Minibinder design against a MoaD/ThiS family protein

This site on a MoaD/ThiS family protein from a Planctomycetaceae bacterium poses a mixed chemical problem: charged side chains, nonpolar surface and exposed backbone all face one 69-residue binder. Nothing here was measured; every structure and outcome comes from a predictive model.

Target sequence: MPELLNLSSAITLQSKGSNCFEVIMVSVFIPPVLRTLSGGVRHVEIDAATVRDVVESLETQFPGMKQRLCEGDMLRPGINVAIGSRICGRALHEPIPDESEVHFLPAVAGG

Starting binder: PSLLVEFDGDDIEVYYITPDGRLVYLRVKRNTSRDEIREQFKRRFFESLGLEYSSEFDSVLEELFRRLQ

The predicted pose of the binder on its target:
Amino acid sequence: MPELLNLSSAITLQSKGSNCFEVIMVSVFIPPVLRTLSGGVRHVEIDAATVRDVVESLETQFPGMKQRLCEGDMLRPGINVAIGSRICGRALHEPIPDESEVHFLPAVAGG
Amino acid sequence: PSLLVEFDGDDIEVYYITPDGRLVYLRVKRNTSRDEIREQFKRRFFESLGLEYSSEFDSVLEELFRRLQ
Repeated sequence: MPELLNLSSAITLQSKGSNCFEVIMVSVFIPPVLRTLSGGVRHVEIDAATVRDVVESLETQFPGMKQRLCEGDMLRPGINVAIGSRICGRALHEPIPDESEVHFLPAVAGG
Repeated sequence: PSLLVEFDGDDIEVYYITPDGRLVYLRVKRNTSRDEIREQFKRRFFESLGLEYSSEFDSVLEELFRRLQ
């Protein structure tokens, strides 16, 4: 029925909130210390809006990664996340802009 | 500030971290010439930190090359 097709299209347009999902691909760089778990993979493209999404996706792709990165509802002490050039600390709720680079870094200062 | 250089197979990964929490990241191959490393690091350095860091760049680059010896 043409009216049903139009209604489906109109529902999609009228339900813009439910269809506001955007594919946000970010480049996640796996540090060398974790590459045993990734089988040597150095970076992946992930559909993620927050650091939590990144961690969950890494765990799905590479079992054990979340345990290595997280303690409770935060990154482990001694691990920071950087989004582009901005180091954001240990928070998992930190939002990630489109096409960003995400790095997990040791928090230990080097000379 | 912190400079970390990691070797992984044929890759050299460079992390420069400023005291105010900004990251400059560069990955190059082991066979990358010194001149090419300088140009790539310069590009990433100034994209991340801006022109006010010009004098800092020279000292960081010198330290990077010392670690790559």

Initially, the binder's first two strands meet target Pro32, Arg35 and Arg42, while its third pairs with the backbone at target Ser85 and Ile87. Each step mutates the template, meaning the best design so far.

1. R22F is under evaluation, and the result is predicted to bind far more loosely than the template. Binder Arg22, on the third strand, only grazes target Ser85 and Ile87. With phenylalanine there is no reliable pose, and such marginal contacts do not explain so large a loss.

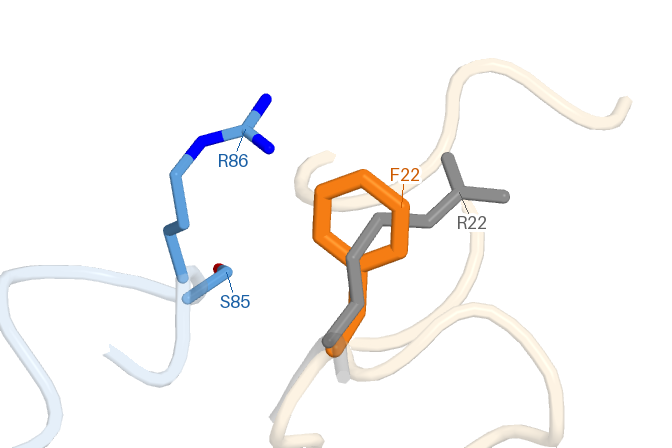
R22F near target Ser85 and Arg86, with the old side chain gray, the new one orange and target residues blue. Only one of the repeated predictions is pictured each time, with dashes for its possible hydrogen bonds; the description keeps to bonds found in a majority of the models.

2. For E6D with R22N, the prediction is looser binding than the template's. Binder Glu6, on the first strand, rests against target Pro32, and binder Arg22 lies at the interface's edge. The variant cannot be placed with confidence, and either mutation could be responsible.

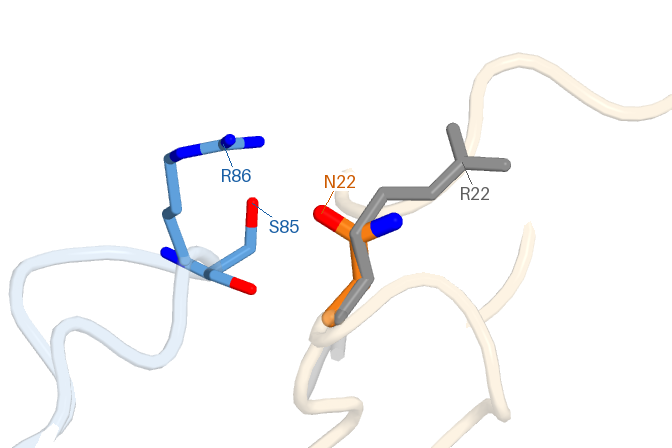
R22N beside target Ser85 and Arg86.

3. Set against the template, E6R is predicted to bind worse. Arginine replaces the glutamate lying on target Pro32, and again no dependable pose emerges. A positive charge may be unwelcome so near the target's arginines.

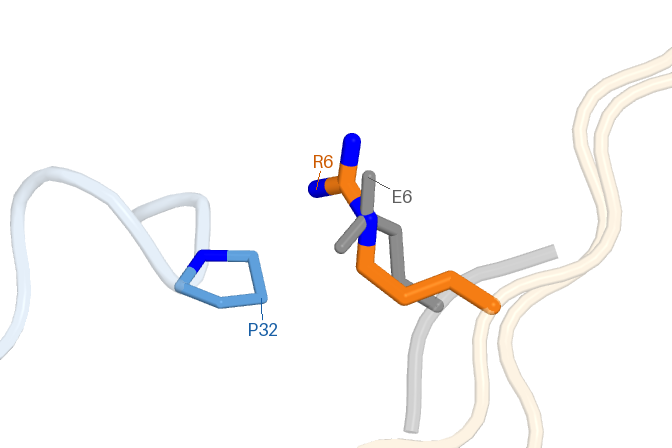
E6R next to target Pro32.

4. G21N with R27E produces tighter predicted binding, and this variant becomes the template. On the third strand, binder Arg27 only brushes target Arg42 and His43, whereas Glu27 forms a salt bridge with the former and a hydrogen bond with the latter. Binder Asn21 packs against target Ile87, replacing the glycine's backbone hydrogen bond, and binder Glu13 now also reaches target Arg42. Charge complementarity is a plausible cause, though neither mutation is tested alone.

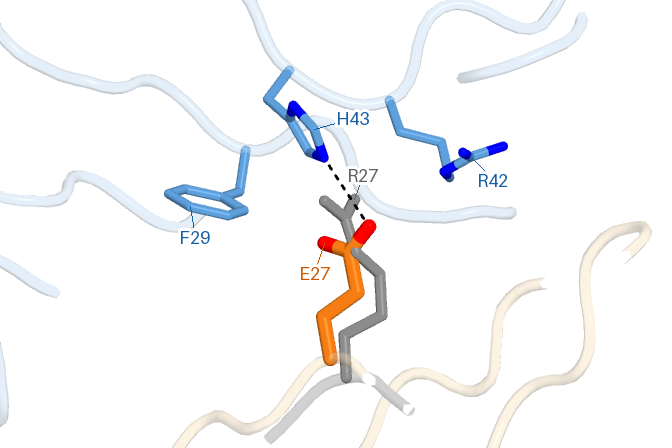
R27E with target Phe29, Arg42 and His43.

5. With R44L and S48P, predicted engagement with the target fades sharply. Binder Arg44, in the first helix, gives up its salt bridge to target Glu101, and Ser48 its glancing contact with target Ser85; neither replacement finds a steady partner. The lost charge pair could be the cause, as could proline disrupting the helix.

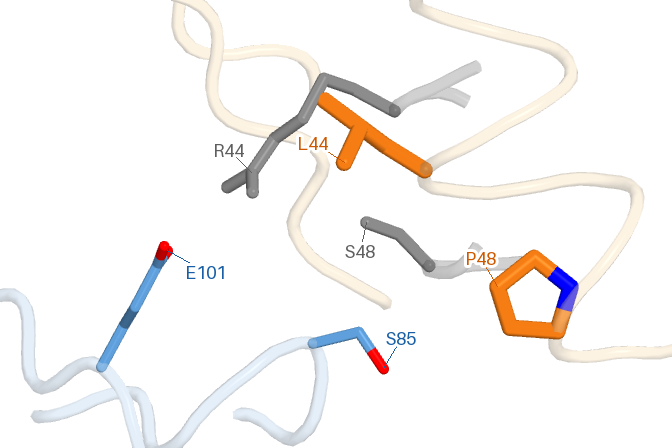
R44L and S48P with target Ser85 and Glu101.

6. The modelled grip of the E6V and D8P variant is about the same, so the template stays. These first-strand positions lose their hold on target Pro32 and Arg35, respectively. The pose shifts, bringing binder Leu3 onto target Val108 and binder Phe7 onto target Pro32, which may compensate.

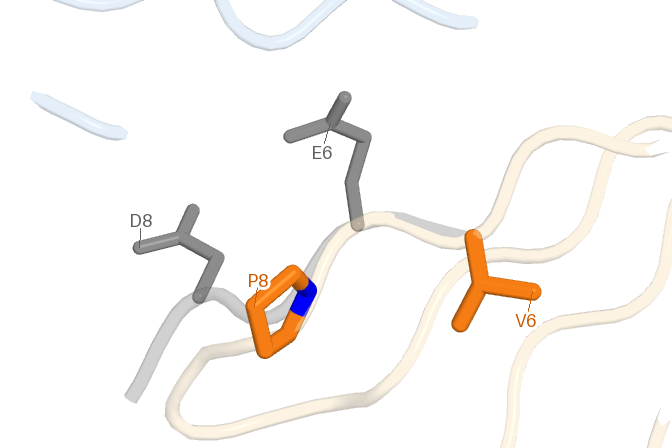
D8P and E6V, with the old binder laid onto the new pose and no target residue close enough to draw.

7. Next come E13Y and E27F, giving a looser predicted binder than the template. In a shifted pose, binder Tyr13 on the second strand lies against target Pro32, Arg35 and Arg42 and hydrogen-bonds to Arg35, while binder Phe27 leans on Arg42. Both glutamates' salt bridges are gone, and aromatic packing apparently does not repay the loss.

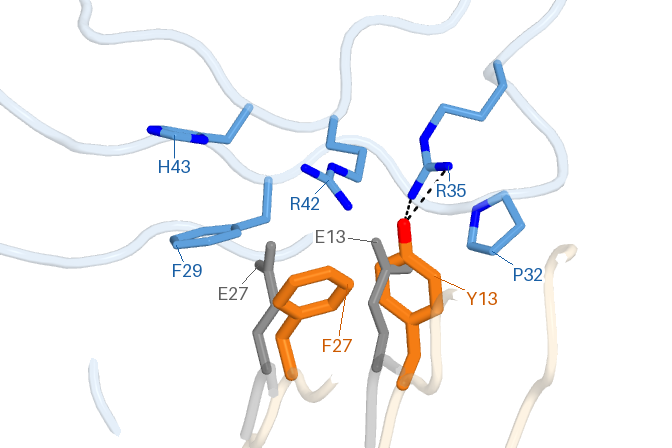
E13Y and E27F among target Phe29, Pro32, Arg35, Arg42 and His43.

8. For L23N with Y25D, the forecast is much looser binding. Binder Leu23, on the third strand, covers target Ala82, Ser85, Ile87, His103 and Leu105; asparagine keeps the backbone bond to Ser85 but packs only against Ile87 and Leu105. Binder Asp25 hydrogen-bonds to target His103 but loses the tyrosine's contact with target Phe29, and the pose moves. Small polar groups probably cover this largely nonpolar patch poorly.

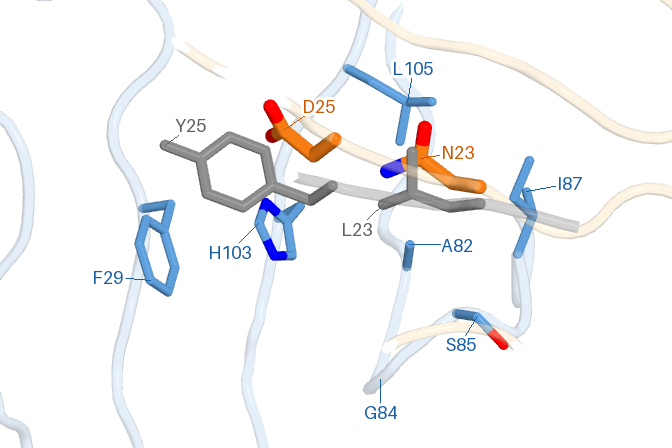
L23N and Y25D facing target Phe29, Ala82, Ser85, Ile87, His103 and Leu105.

9. Compared with the template, I17A with L23F is judged worse in predicted binding. Binder Phe23 keeps the leucine's partners, but Ala17 on the second strand hardly reaches target Ile87, which the isoleucine packs against. Binder Arg22 also comes close to the like-charged target Arg86. Lost packing, repulsion or the ring's shape could each contribute.

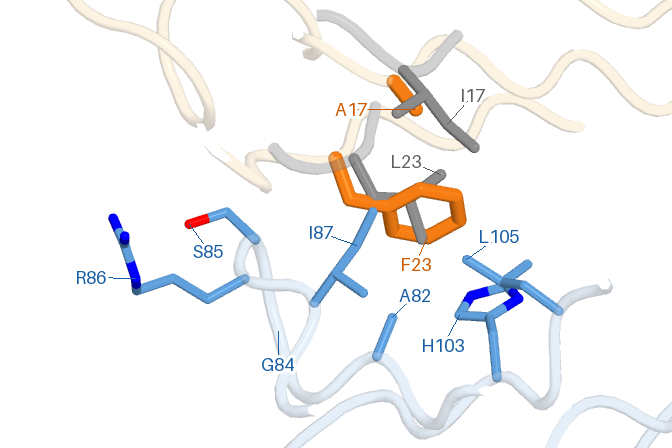
L23F and I17A around target Ala82, Ser85, Arg86, Ile87, His103 and Leu105.

10. E6V alone produces predicted binding about equal to the template's and is not adopted. The pose shifts, but valine sits on target Pro32 as glutamate does. This contact seems not to require a negative charge.

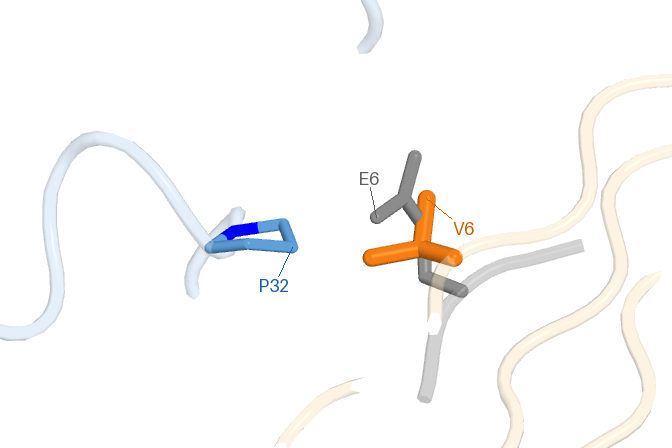
E6V against target Pro32.

11. With D11E and L23M, predicted engagement holds steady, and the template is unchanged. Binder Glu11, on the second strand, still lies against target Arg42 but lacks the aspartate's salt bridge. Binder Met23 retains the backbone bond and the leucine's packing except against target Ser85, suggesting that a flexible nonpolar chain is a fair substitute.

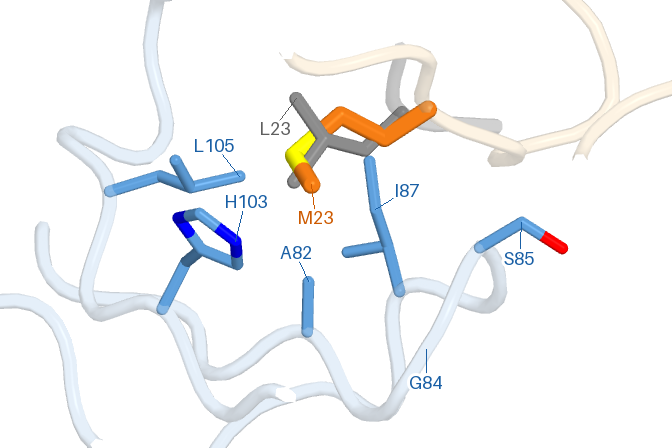
L23M among target Ala82, Ser85, Ile87, His103 and Leu105.

12. The modelled grip of the L23H variant loosens. Histidine touches all the leucine's partners and adds a hydrogen bond to the backbone of target Gly84, so lost contacts do not explain the result. Burying a polar ring may cost more than that bond returns.

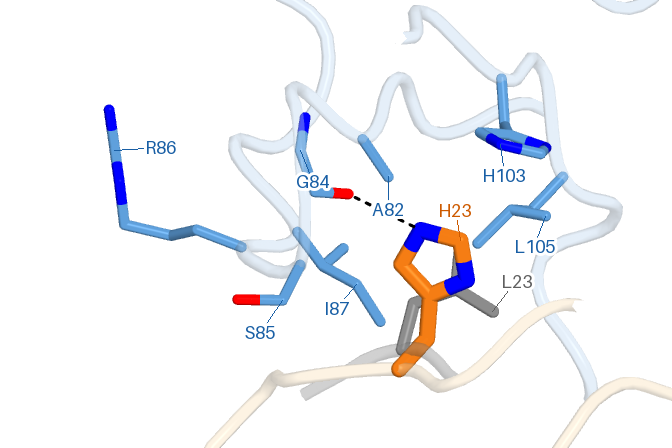
L23H near target Ala82, Gly84, Ser85, Ile87, His103 and Leu105.

13. The mutation now is L23V, and the resulting binder is predicted to be looser than the template. Valine holds target Ser85 and Ile87 but misses Ala82, His103 and Leu105, and binder Ile17 leaves target Ile87. Although binder Tyr15 picks up target His103, valine appears too short for this patch.

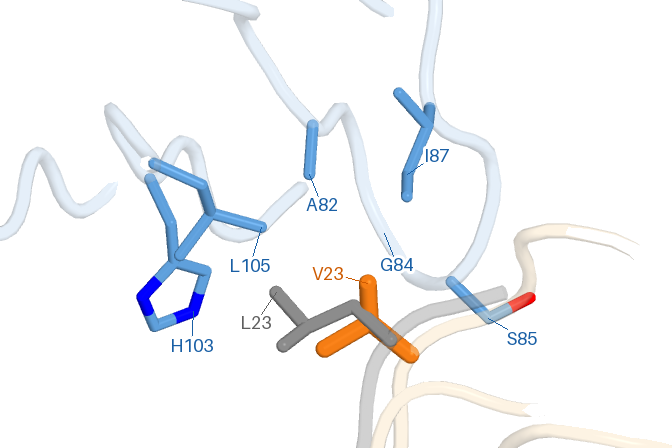
L23V with target Ala82, Ser85, Ile87, His103 and Leu105.

14. For E13I with Y25K, binding is expected to be looser. Binder Ile13 touches target Pro32 but cannot form the glutamate's salt bridges to target Arg35 and Arg42. Binder Lys25 hydrogen-bonds to target His103 but abandons target Phe29, and the pose shifts. Either loss could account for the decline.

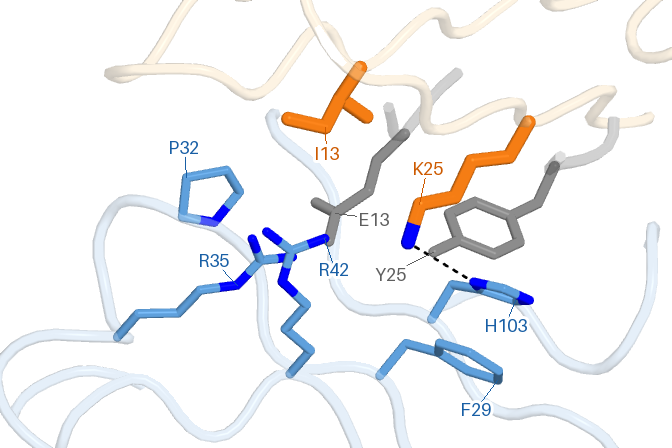
Y25K and E13I with target Phe29, Pro32, Arg35, Arg42 and His103.

15. Weighed against the template, E6V with D11Y is predicted to bind better, and both mutations carry forward. Binder Val6 keeps the contact with target Pro32, while Tyr11 packs against target Arg42 without the aspartate's salt bridge. Since E6V alone is neutral in step 10, the gain probably comes from tyrosine or from the pairing. An aromatic ring can lie favorably along arginine, and binder Glu13 and Glu27 still supply countercharge.

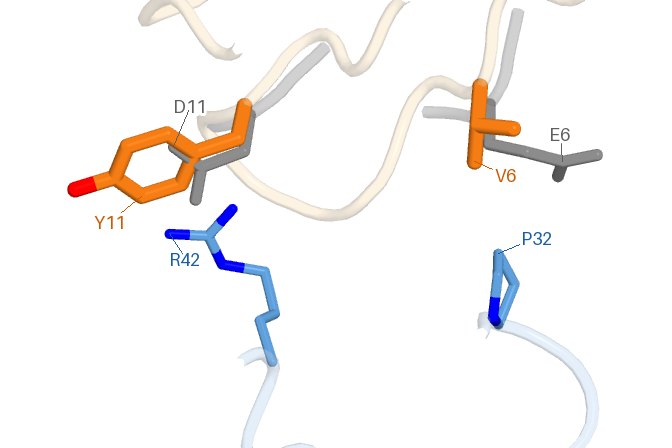
D11Y and E6V beside target Pro32 and Arg42.

16. V6I with E27K produces far looser predicted binding than the template. Binder Ile6 contacts target Pro32 just as valine does. Binder Lys27, however, scarcely meets target Arg42 and His43, forfeiting the glutamate's salt bridge and hydrogen bond. The charge reversal is the likelier cause, though it is not isolated.

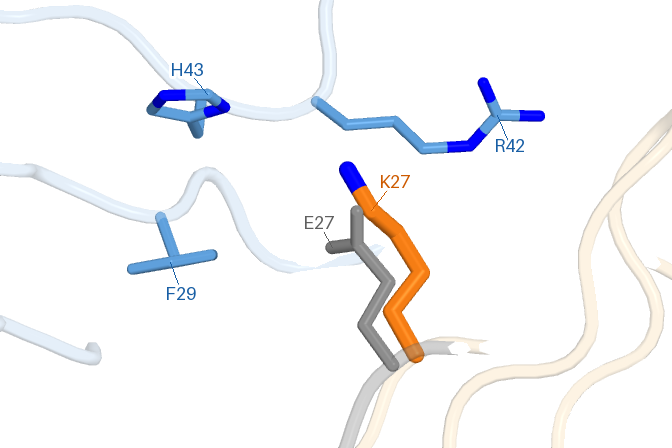
E27K near target Phe29, Arg42 and His43.

17. With E13D, predicted engagement intensifies, and the variant becomes the template. Aspartate keeps the salt bridges to target Arg35 and Arg42 and adds packing against target Pro32, perhaps because the shorter chain fits more snugly. Elsewhere, binder Leu23 trades target Leu105 for Ala82, and binder Glu27 loses its hydrogen bond to target His43.

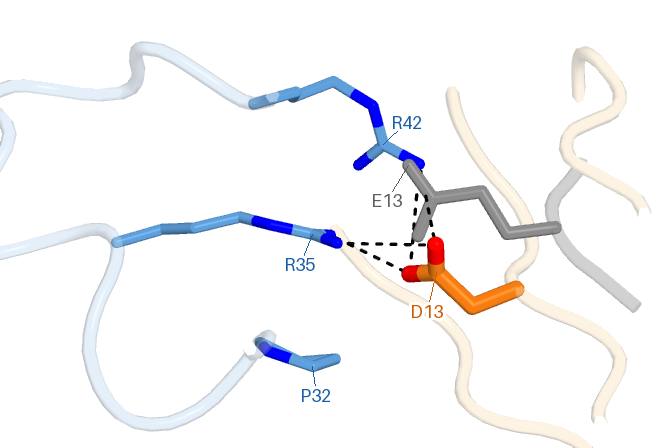
E13D with target Pro32, Arg35 and Arg42.

The best design overall carries E6V, D11Y, E13D, G21N and R27E. Its interface is modelled with confidence, and it is predicted to bind far better than the starting binder.

Final binder: PSLLVVFDGDYIDVYYITPDNRLVYLEVKRNTSRDEIREQFKRRFFESLGLEYSSEFDSVLEELFRRLQ

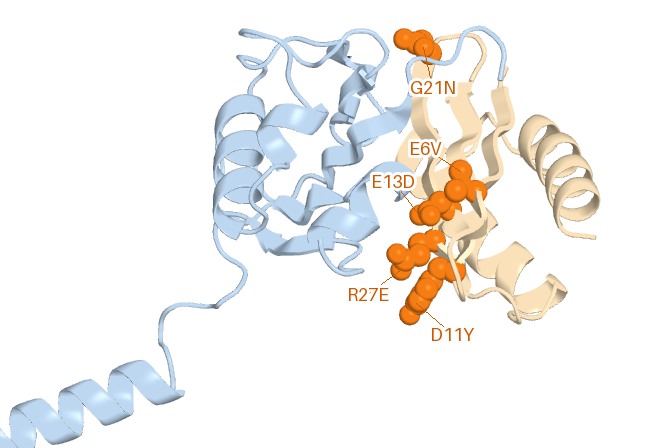
The final complex, with the target pale blue, the binder pale orange and side chains that differ from the start as orange spheres.

Around target Arg35 and Arg42, the predictions favor acidic binder residues, with aspartate preferred to glutamate at position 13 and glutamate at 27. Tyrosine at binder position 11 adds packing alongside them, and Asp8 contributes salt bridges but appears replaceable. Valine or glutamate at binder position 6 serves against target Pro32. Positive charge at 6 or 27 is best avoided.

On the nonpolar patch, the predictions favor leucine, or possibly methionine, at binder position 23, with its backbone paired to target Ser85. Variants with shorter, polar or aromatic residues there fare worse, even when they add a hydrogen bond. Evidence from combined mutations supports keeping binder Ile17 and Asn21 against target Ile87, Tyr25 against target Phe29 and His103, and Arg44 opposite target Glu101 in a helix without added proline. Binder Arg22 is also worth keeping: it makes little contact, yet both variants that replace it lose a reliable predicted pose.